Tuning a minibinder against cytochrome c

An arginine juts from a helix of our target, a cytochrome c from Betaproteobacteria, and pairs with aspartates on the 85-residue minibinder we start from. Every structure here is a computed model, so every effect on binding is a prediction, not a measurement.

Target sequence: MRKALLLLTIIAATAGSAETEMSMDLMQNIEDTNKSLSSNIALANKQGAGDDAKELTRMFTEVEAHFVQKGGDARNAVDLAKQSKELSAEIASLVSTGKFEPATEAATTLSRTCRTCHTFYKKE

Starting binder: SDDDEAELNELRKRYFGLLEELYDFMWQYGDNPKASGALEDADEALDDASDAVRKNADGSDLDELESKLDDFESALEDVEDAAAN

Folding the sequences together gives this model.
Amino acid sequence: MRKALLLLTIIAATAGSAETEMSMDLMQNIEDTNKSLSSNIALANKQGAGDDAKELTRMFTEVEAHFVQKGGDARNAVDLAKQSKELSAEIASLVSTGKFEPATEAATTLSRTCRTCHTFYKKE
Amino acid sequence: SDDDEAELNELRKRYFGLLEELYDFMWQYGDNPKASGALEDADEALDDASDAVRKNADGSDLDELESKLDDFESALEDVEDAAAN
């Protein structure tokens, strides 16, 4: 009987893990794309960096929408997602015109913003 | 010179490699209270390394740039040590 109760508890935790897994998939994709962006900026790869920056902009738009829908104490997360979206759009513009030194600075700032956003997202 | 330009390119690649490692540690250890202080220290070392990359974009002081990258790498090692203990 006690083993059956533990199994039911594990099932409930698995359901909660599935919800967390869906949210973690978006954050994992952001991390992977940010790594690709940094590598492409270092290589001065206009096409790759531009594509990565546009994808980040789209994903941060989704993050922003998530926290707007959540409401309440999520205002700081909305502002950080908006900041990240604006930074990634700026990077796209900078790399399209060959301005990789300012793009490096913007990518560094984006990294700091991602760390702050990740900390808030995990508190959710 | 060609040698200085090659070294500058290698140091930039190292800088972005370390930045990538910081991203990885942010995702792995960002909610670990044992690593919080070390992550802040790594973030400060990133500021210093970023300043050095900008100041030495023309290759004027590659020893300073390398020194700041060494500091940044050391700060990242401290994150793993803090997370393990």
């Amino acid at each position: 009987m006690r083993k059956a109760l533990l199994l039911l508890t594990i099932i409930a935790a698995t359901a909660g893990s599935a919800e967390t897994e869906m949210s973690m998939d978006l954050m994992q994709n952001i991390e992977d794309t940010n790594k690709s962006l940094s590598s492409n900026i270092a290589l001065a790869n206009k096409q790759g960096a531009g594509d990565d920056a546009k994808e980040l902009t789209r994903m941060f738009t989704e993050v922003e929408a998530h926290f707007v829908q959540k409401g309440g104490d999520a205002r700081n997360a909305v502002d950080l997602a908006k900041q990240s979206k604006e930074l990634s759009a700026e990077i796209a513009s900078l790399v399209s015109t060959g301005k990789f030194e300012p793009a490096t600075e913007a990518a560094t700032t984006l990294s700091r913003t991602c760390r702050t956003c990740h900390t808030f997202y995990k508190k959710e | 010179s060609d040698d200085d330009e090659a070294e500058l390119n290698e140091l930039r690649k190292r800088y972005f490699g370390l930045l990538e490692e910081l991203y990885d540690f942010m995702w792995q250890y960002g909610d670990n209270p044992k690593a919080s202080g070390a992550l802040e220290d790594a973030d400060e070392a990133l500021d210093d390394a970023s300043d050095a990359v900008r100041k030495n974009a023309d290759g004027s002081d590659l020893d300073e740039l390398e020194s700041k990258l060494d500091d940044f790498e050391s700060a990242l090692e401290d994150v793993e040590d803090a997370a393990a203990n």

That arginine is the target's R112. The binder lays its first and second helices across the surrounding, largely helical surface. Mutations are always in the binder, and each mutant is built on and compared with the baseline, meaning the best design so far.

1. Problem: On the second helix, S50 grazes target T108, while R54 skims target E101 and E105. Say we engineer S50L+R54M into the binder. Is the prediction a gain, a loss or no real change in binding? Solution: A gain, and this mutant becomes the baseline. L50 settles against target E105 and T108, and M54 lies along E101 and E105. Threonine's methyl group and glutamate's carbon stem offer nonpolar surface, which the new side chains probably cover better. Either mutation could be responsible.

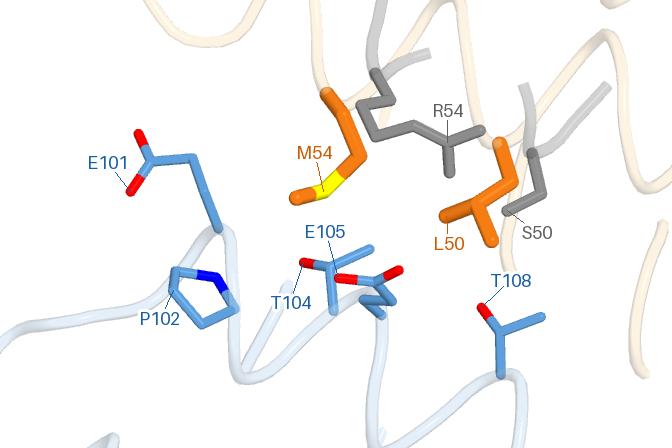
S50L+R54M near target E101, E105 and T108, with old side chains gray, new ones orange and target residues blue. The close-ups each come from a single predicted structure, whose polar contacts are dashed; the description keeps to bonds found in a majority of the models.

2. Problem: On the first helix, F16 nestles among target S38, I41, A42, T104 and A107, and L19 meets target S111. What is the predicted binding outcome of F16Y+L19I? Solution: A large reduction, so the baseline stays. The model cannot place this mutant reliably on the target, leaving no contacts to read. Tyrosine's hydroxyl may be hard to accommodate, or isoleucine's branch near the backbone may fit poorly, but we cannot separate the two.

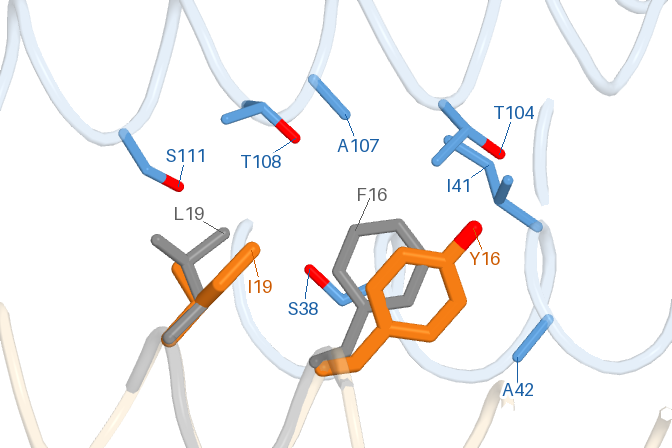
F16Y+L19I overlaid on the earlier design's pose, near target S38, I41, A42, T104 and S111.

3. Problem: D47, on the second helix, forms a salt bridge with target R112. Is D47E likely to make the binder stickier? Solution: No, it is predicted to be about as sticky, and we keep aspartate. E47 makes the same salt bridge. Arginine is long and flexible, so it can presumably meet an acid of either length.

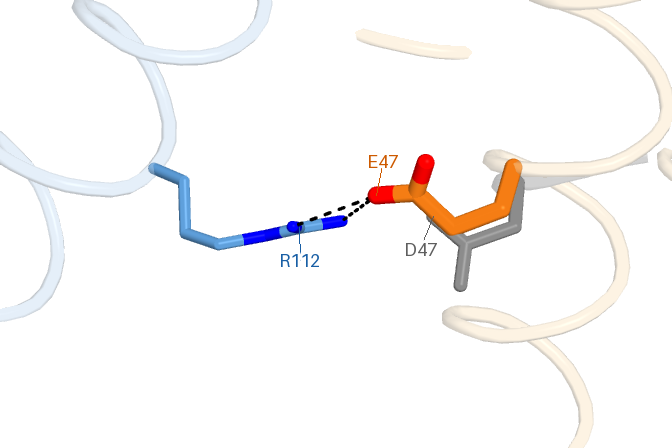
D47E beside target R112.

4. Problem: L22, on the first helix, has no consistent contact with the target. After L22I, is the binder expected to attach better than before? Solution: No, about as before, and the baseline stands. I22 only brushes target R115. Rearranging a nonpolar side chain at the fringe of the interface apparently matters little.

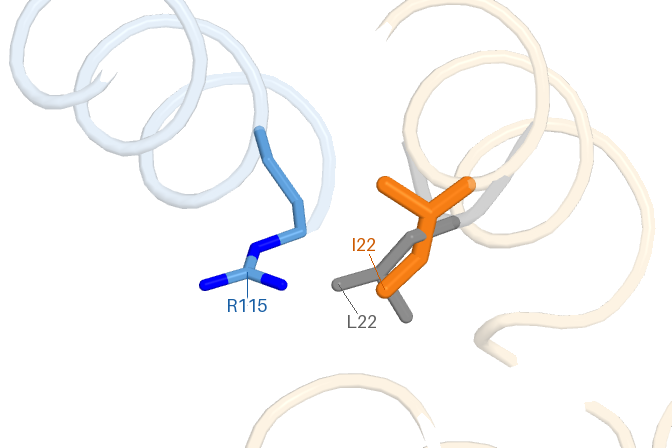
L22I near target R115.

5. Problem: On the second helix, L50 rests against target E105 and T108, and V53 just reaches target T104. Does L50I+V53A reduce the binder's predicted hold? Solution: Yes, the modelled hold is greatly reduced, and we keep neither mutation. No dependable bound arrangement emerges. Isoleucine branches closer to the backbone than leucine, and alanine is smaller than valine, so either could spoil the fit along this helix.

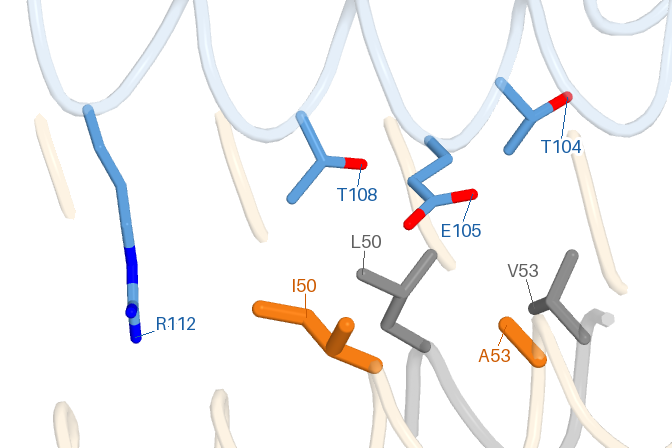
L50I+V53A with target T104, E105, T108 and R112.

6. Problem: Binder F16 occupies the patch around target I41 and A42, while binder L22 makes no lasting contact. Say we introduce F16I+L22F. Do we expect a gain, a loss or no real change? Solution: A large predicted loss, so the baseline remains. The mutant's position on the target is uncertain. Isoleucine may not fill the space left by the flat ring at 16, though a bulky ring at 22 could also disturb the binder's own helices.

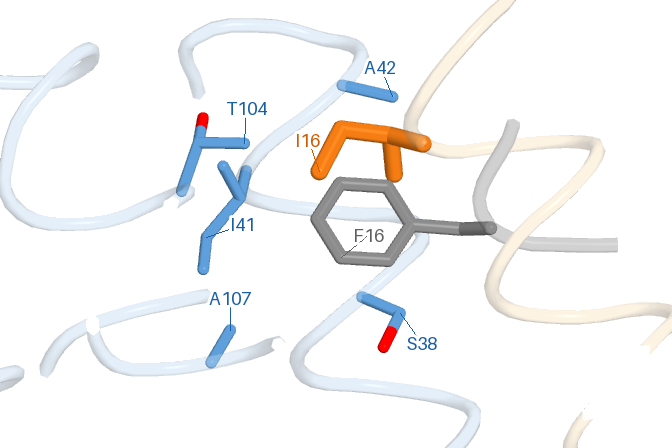
F16I among target S38, I41, A42, T104 and A107.

7. Problem: Binder F16 touches target S38, I41, A42, T104 and A107, and A57, in a binder loop, sits against target E101. What is the computed outcome of F16W+A57D? Solution: A reduction in predicted binding, and we discard both. W16 keeps most of the old neighbours but loses target I41, and D57 puts a negative charge next to target E101. An oversized ring and charge repulsion are both plausible causes.

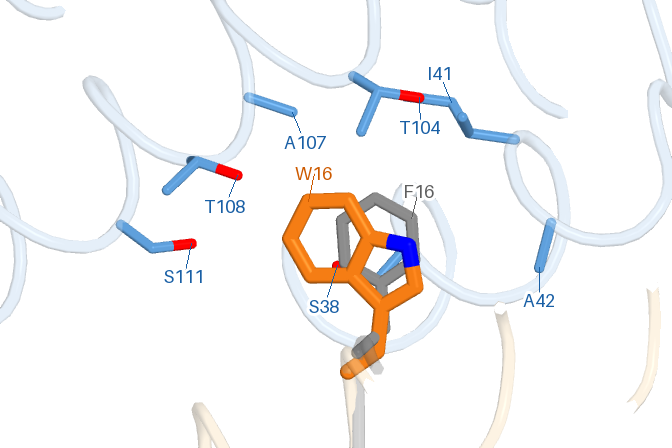
F16W facing target S38, I41, A42, T104 and A107.

8. Problem: D31, in a binder loop, lightly contacts target K122, and binder L50 covers target E105 and T108. Is D31Q+L50I likely to make the binder stickier? Solution: No, it is predicted to be far less sticky, and the baseline holds. The model finds no convincing placement. Both mutants containing L50I have now fared this way, which casts suspicion on isoleucine's shape. It has not been tested alone, however, and D31Q also removes a charge near a lysine.

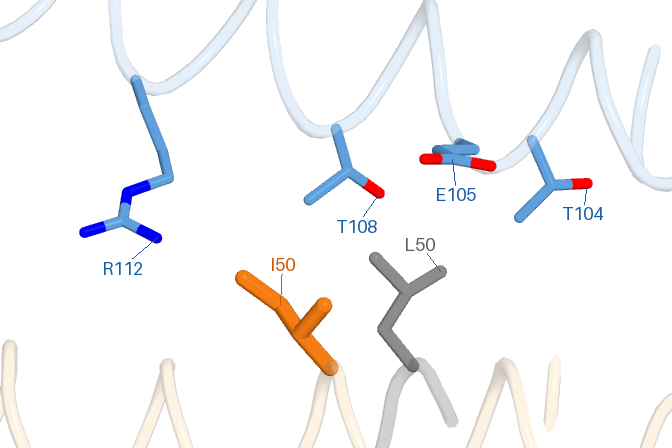
L50I near target T104, E105, T108 and R112.

9. Problem: M54, on the second helix, lies along target E101 and E105. After M54K, does the modelled binder attach better? Solution: No, about as before, so methionine stays. K54 still leans on target E105 and adds a salt bridge to it, but no longer rests on E101. The exchange seems to break even, perhaps because an exposed charge pair gains little over contact with water.

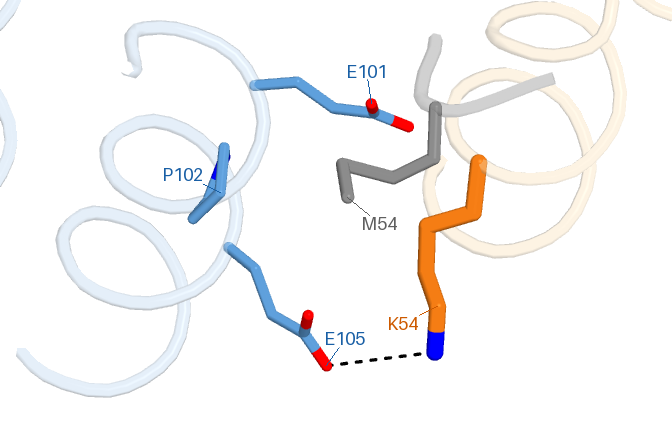
M54K beside target E101, P102 and E105.

10. Problem: K13, on the first helix, makes only glancing contact with target A42 and L43. Does K13M reduce the predicted hold? Solution: No, the modelled hold becomes firmer, and this is the new baseline. M13 lies against target S39 and A42, and nearby binder N9 now meets target L43. This patch is uncharged and partly greasy, so methionine probably suits it better than a lysine whose charged tip needs water.

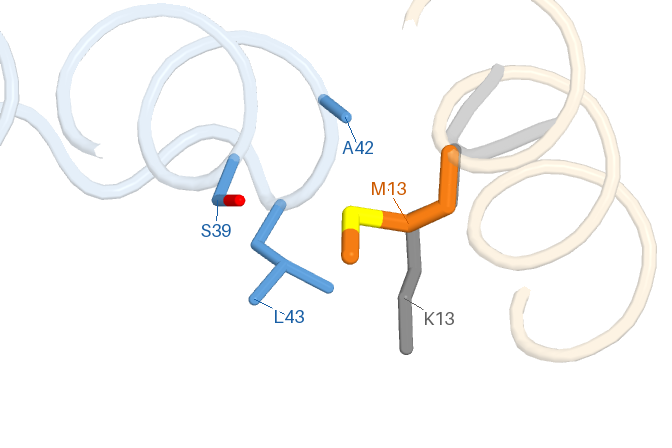
K13M with target S39, A42 and L43.

11. Problem: L46, on the second helix, contacts target T108 and R112. Say we make L46M. Is the forecast a gain, a loss or no real change? Solution: No real change in predicted binding, and leucine stays. M46 keeps target T108 but gives up R112, while small contacts shift elsewhere. Methionine seems long and greasy enough to do much the same job.

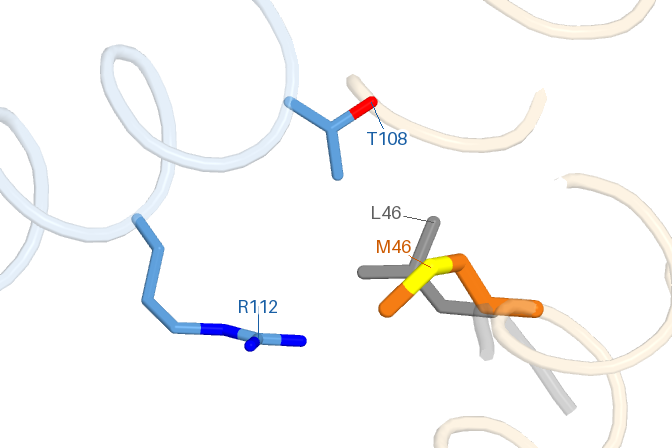
L46M next to target T108 and R112.

12. Problem: Binder F16 sits among target S38, I41, A42, T104 and A107. Farther along its helix, W27 lies against target H118 and K122, with a backbone hydrogen bond to K122. What is the predicted outcome of F16Y+W27Y? Solution: A large reduction, leaving the baseline in place. Y16 gains a hydrogen bond to target T104 but loses A107. Y27 touches target E31 and H118 and lets go of K122. F16Y has now appeared in two large declines, so its hydroxyl may be unwelcome, but the smaller ring at 27 could also be responsible.

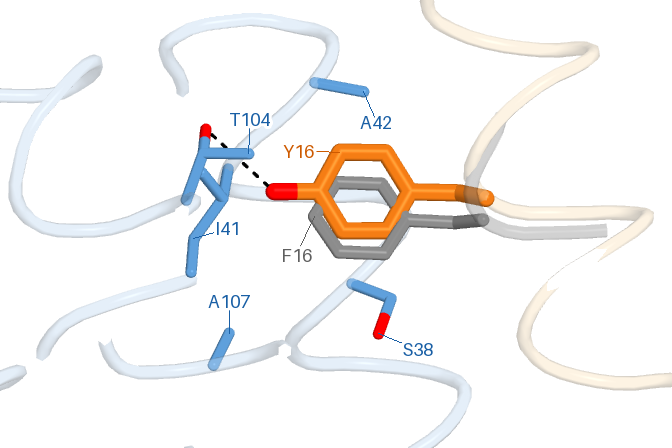
F16Y among target S38, I41, A42, T104 and A107.

13. Problem: Binder M13 rests on target S39 and A42. Is M13Y likely to make the binder stickier? Solution: No, predicted binding is essentially unchanged, and we keep methionine. Y13 covers the same target residues. This spot seems to accept either a flexible chain or a ring, provided it is large and uncharged.

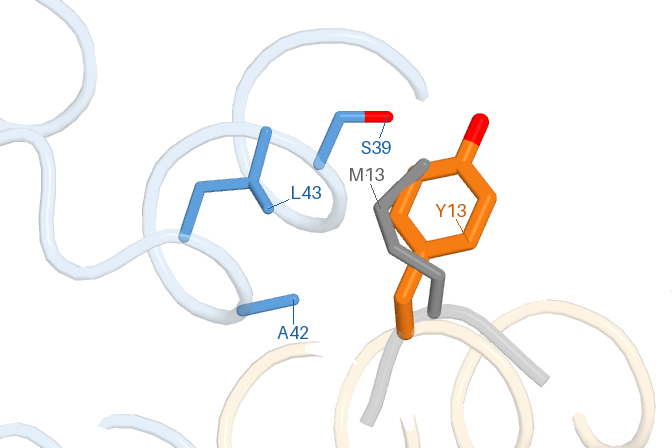
M13Y near target S39, A42 and L43.

14. Problem: Binder L50 presses against target E105 and T108. After L50A, is the binder expected to attach better? Solution: No, it is predicted to attach far less well, so leucine stays. A50 makes no sustained contact with the target, presumably because a methyl group cannot span the gap. This single mutation isolates the value of L50 and suggests that S50L contributed to the first mutant's gain.

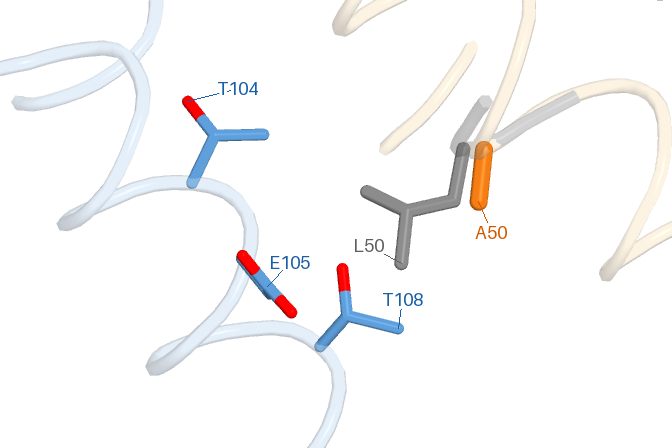
L50A opposite target T104, E105 and T108.

15. Problem: Y23, on the first helix, touches target C114, R115 and H118 and forms a hydrogen bond with H118. Does Y23M reduce the predicted hold? Solution: No, the modelled hold becomes much firmer, and this mutant is the new baseline. M23 lies against target S111, R112 and R115, while binder W27 picks up target T119 and loses its backbone hydrogen bond to K122. Flexible methionine probably follows the arginines' carbon stems better than a rigid ring can, outweighing the lost hydrogen bonds.

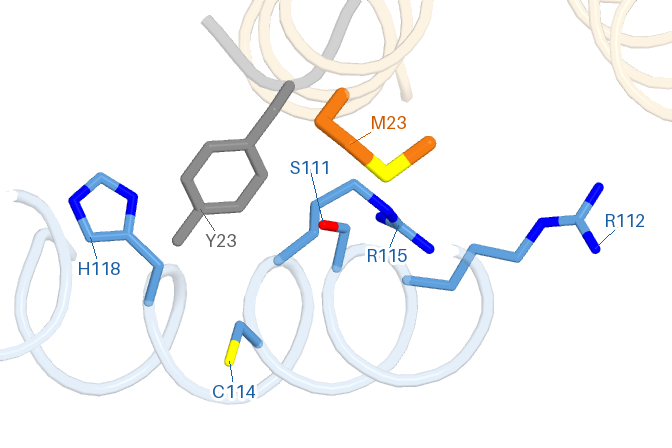
Y23M with target S111, R112, C114, R115 and H118.

16. Problem: V53, on the second helix, only skims target E101 and T104. Say we engineer in V53H. Do we predict a gain, a loss or no real change? Solution: No real change, and valine stays. H53 forms a hydrogen bond with target E101 and binder R12 gains contacts, while binder W27 loses target T119. As with the lysine at 54, a new polar link to these glutamates seems to add little overall.

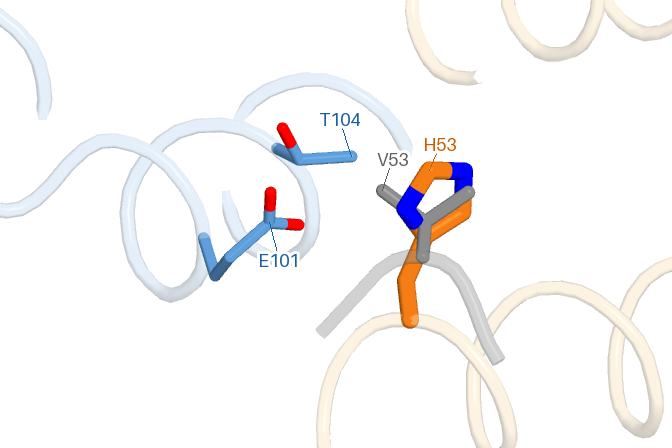
V53H beside target E101 and T104.

17. Problem: In the present baseline, binder L46 leans on target T108. What is the computed binding outcome of L46V? Solution: A reduction, so we keep leucine. V46 touches target R112 but no longer T108. Leucine and methionine both reach that threonine and perform alike, so valine is probably too short. It is also less comfortable in a helix.

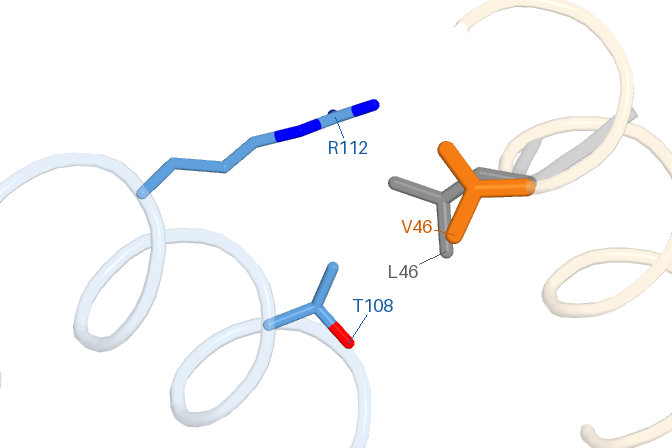
L46V near target T108 and R112.

The best design overall is mutant 15, which carries K13M+Y23M+S50L+R54M. It is predicted to bind far better than the starting design, and its interface is modelled with confidence.

Final binder: SDDDEAELNELRMRYFGLLEELMDFMWQYGDNPKASGALEDADEALDDALDAVMKNADGSDLDELESKLDDFESALEDVEDAAAN

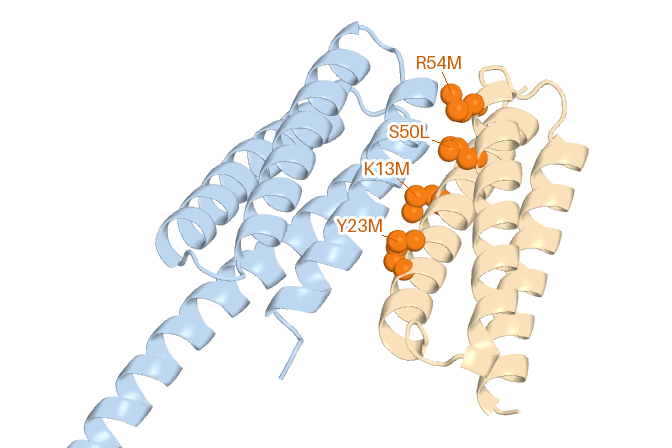
The final complex, with the target pale blue, the binder pale orange and side chains that differ from the start as orange spheres.

So what does this target want? The predictions favor nonpolar side chains with enough reach, even opposite charged residues. The clearest cases are methionine at binder position 23, along target S111, R112 and R115, and leucine at 50, over target T104, E105 and T108. Position 46 does well with leucine or methionine against target T108, and position 13 with methionine or tyrosine over target S39 and A42. Phenylalanine is the safest choice at 16, facing target I41 and A42: every replacement scored poorly in the models, though each came with a second mutation.

Around this core, the final model has binder Y15 hydrogen-bonded to target T108, and binder L19 and W27 against target S111 and K122, respectively. Salt bridges join binder R12 to target E101, binder E20 to target K35, and binder D43 and D47 to target R112. Either acid serves at 47, and positions 22, 53 and 54 tolerate some change.

The predictions argue against shortening binder positions 46 or 50, and against lysine at 13 or tyrosine at 23. More tentatively, they disfavor isoleucine at 50 and an acid beside target E101. Here an extra hydrogen bond or salt bridge appears to count for less than a side chain that fits.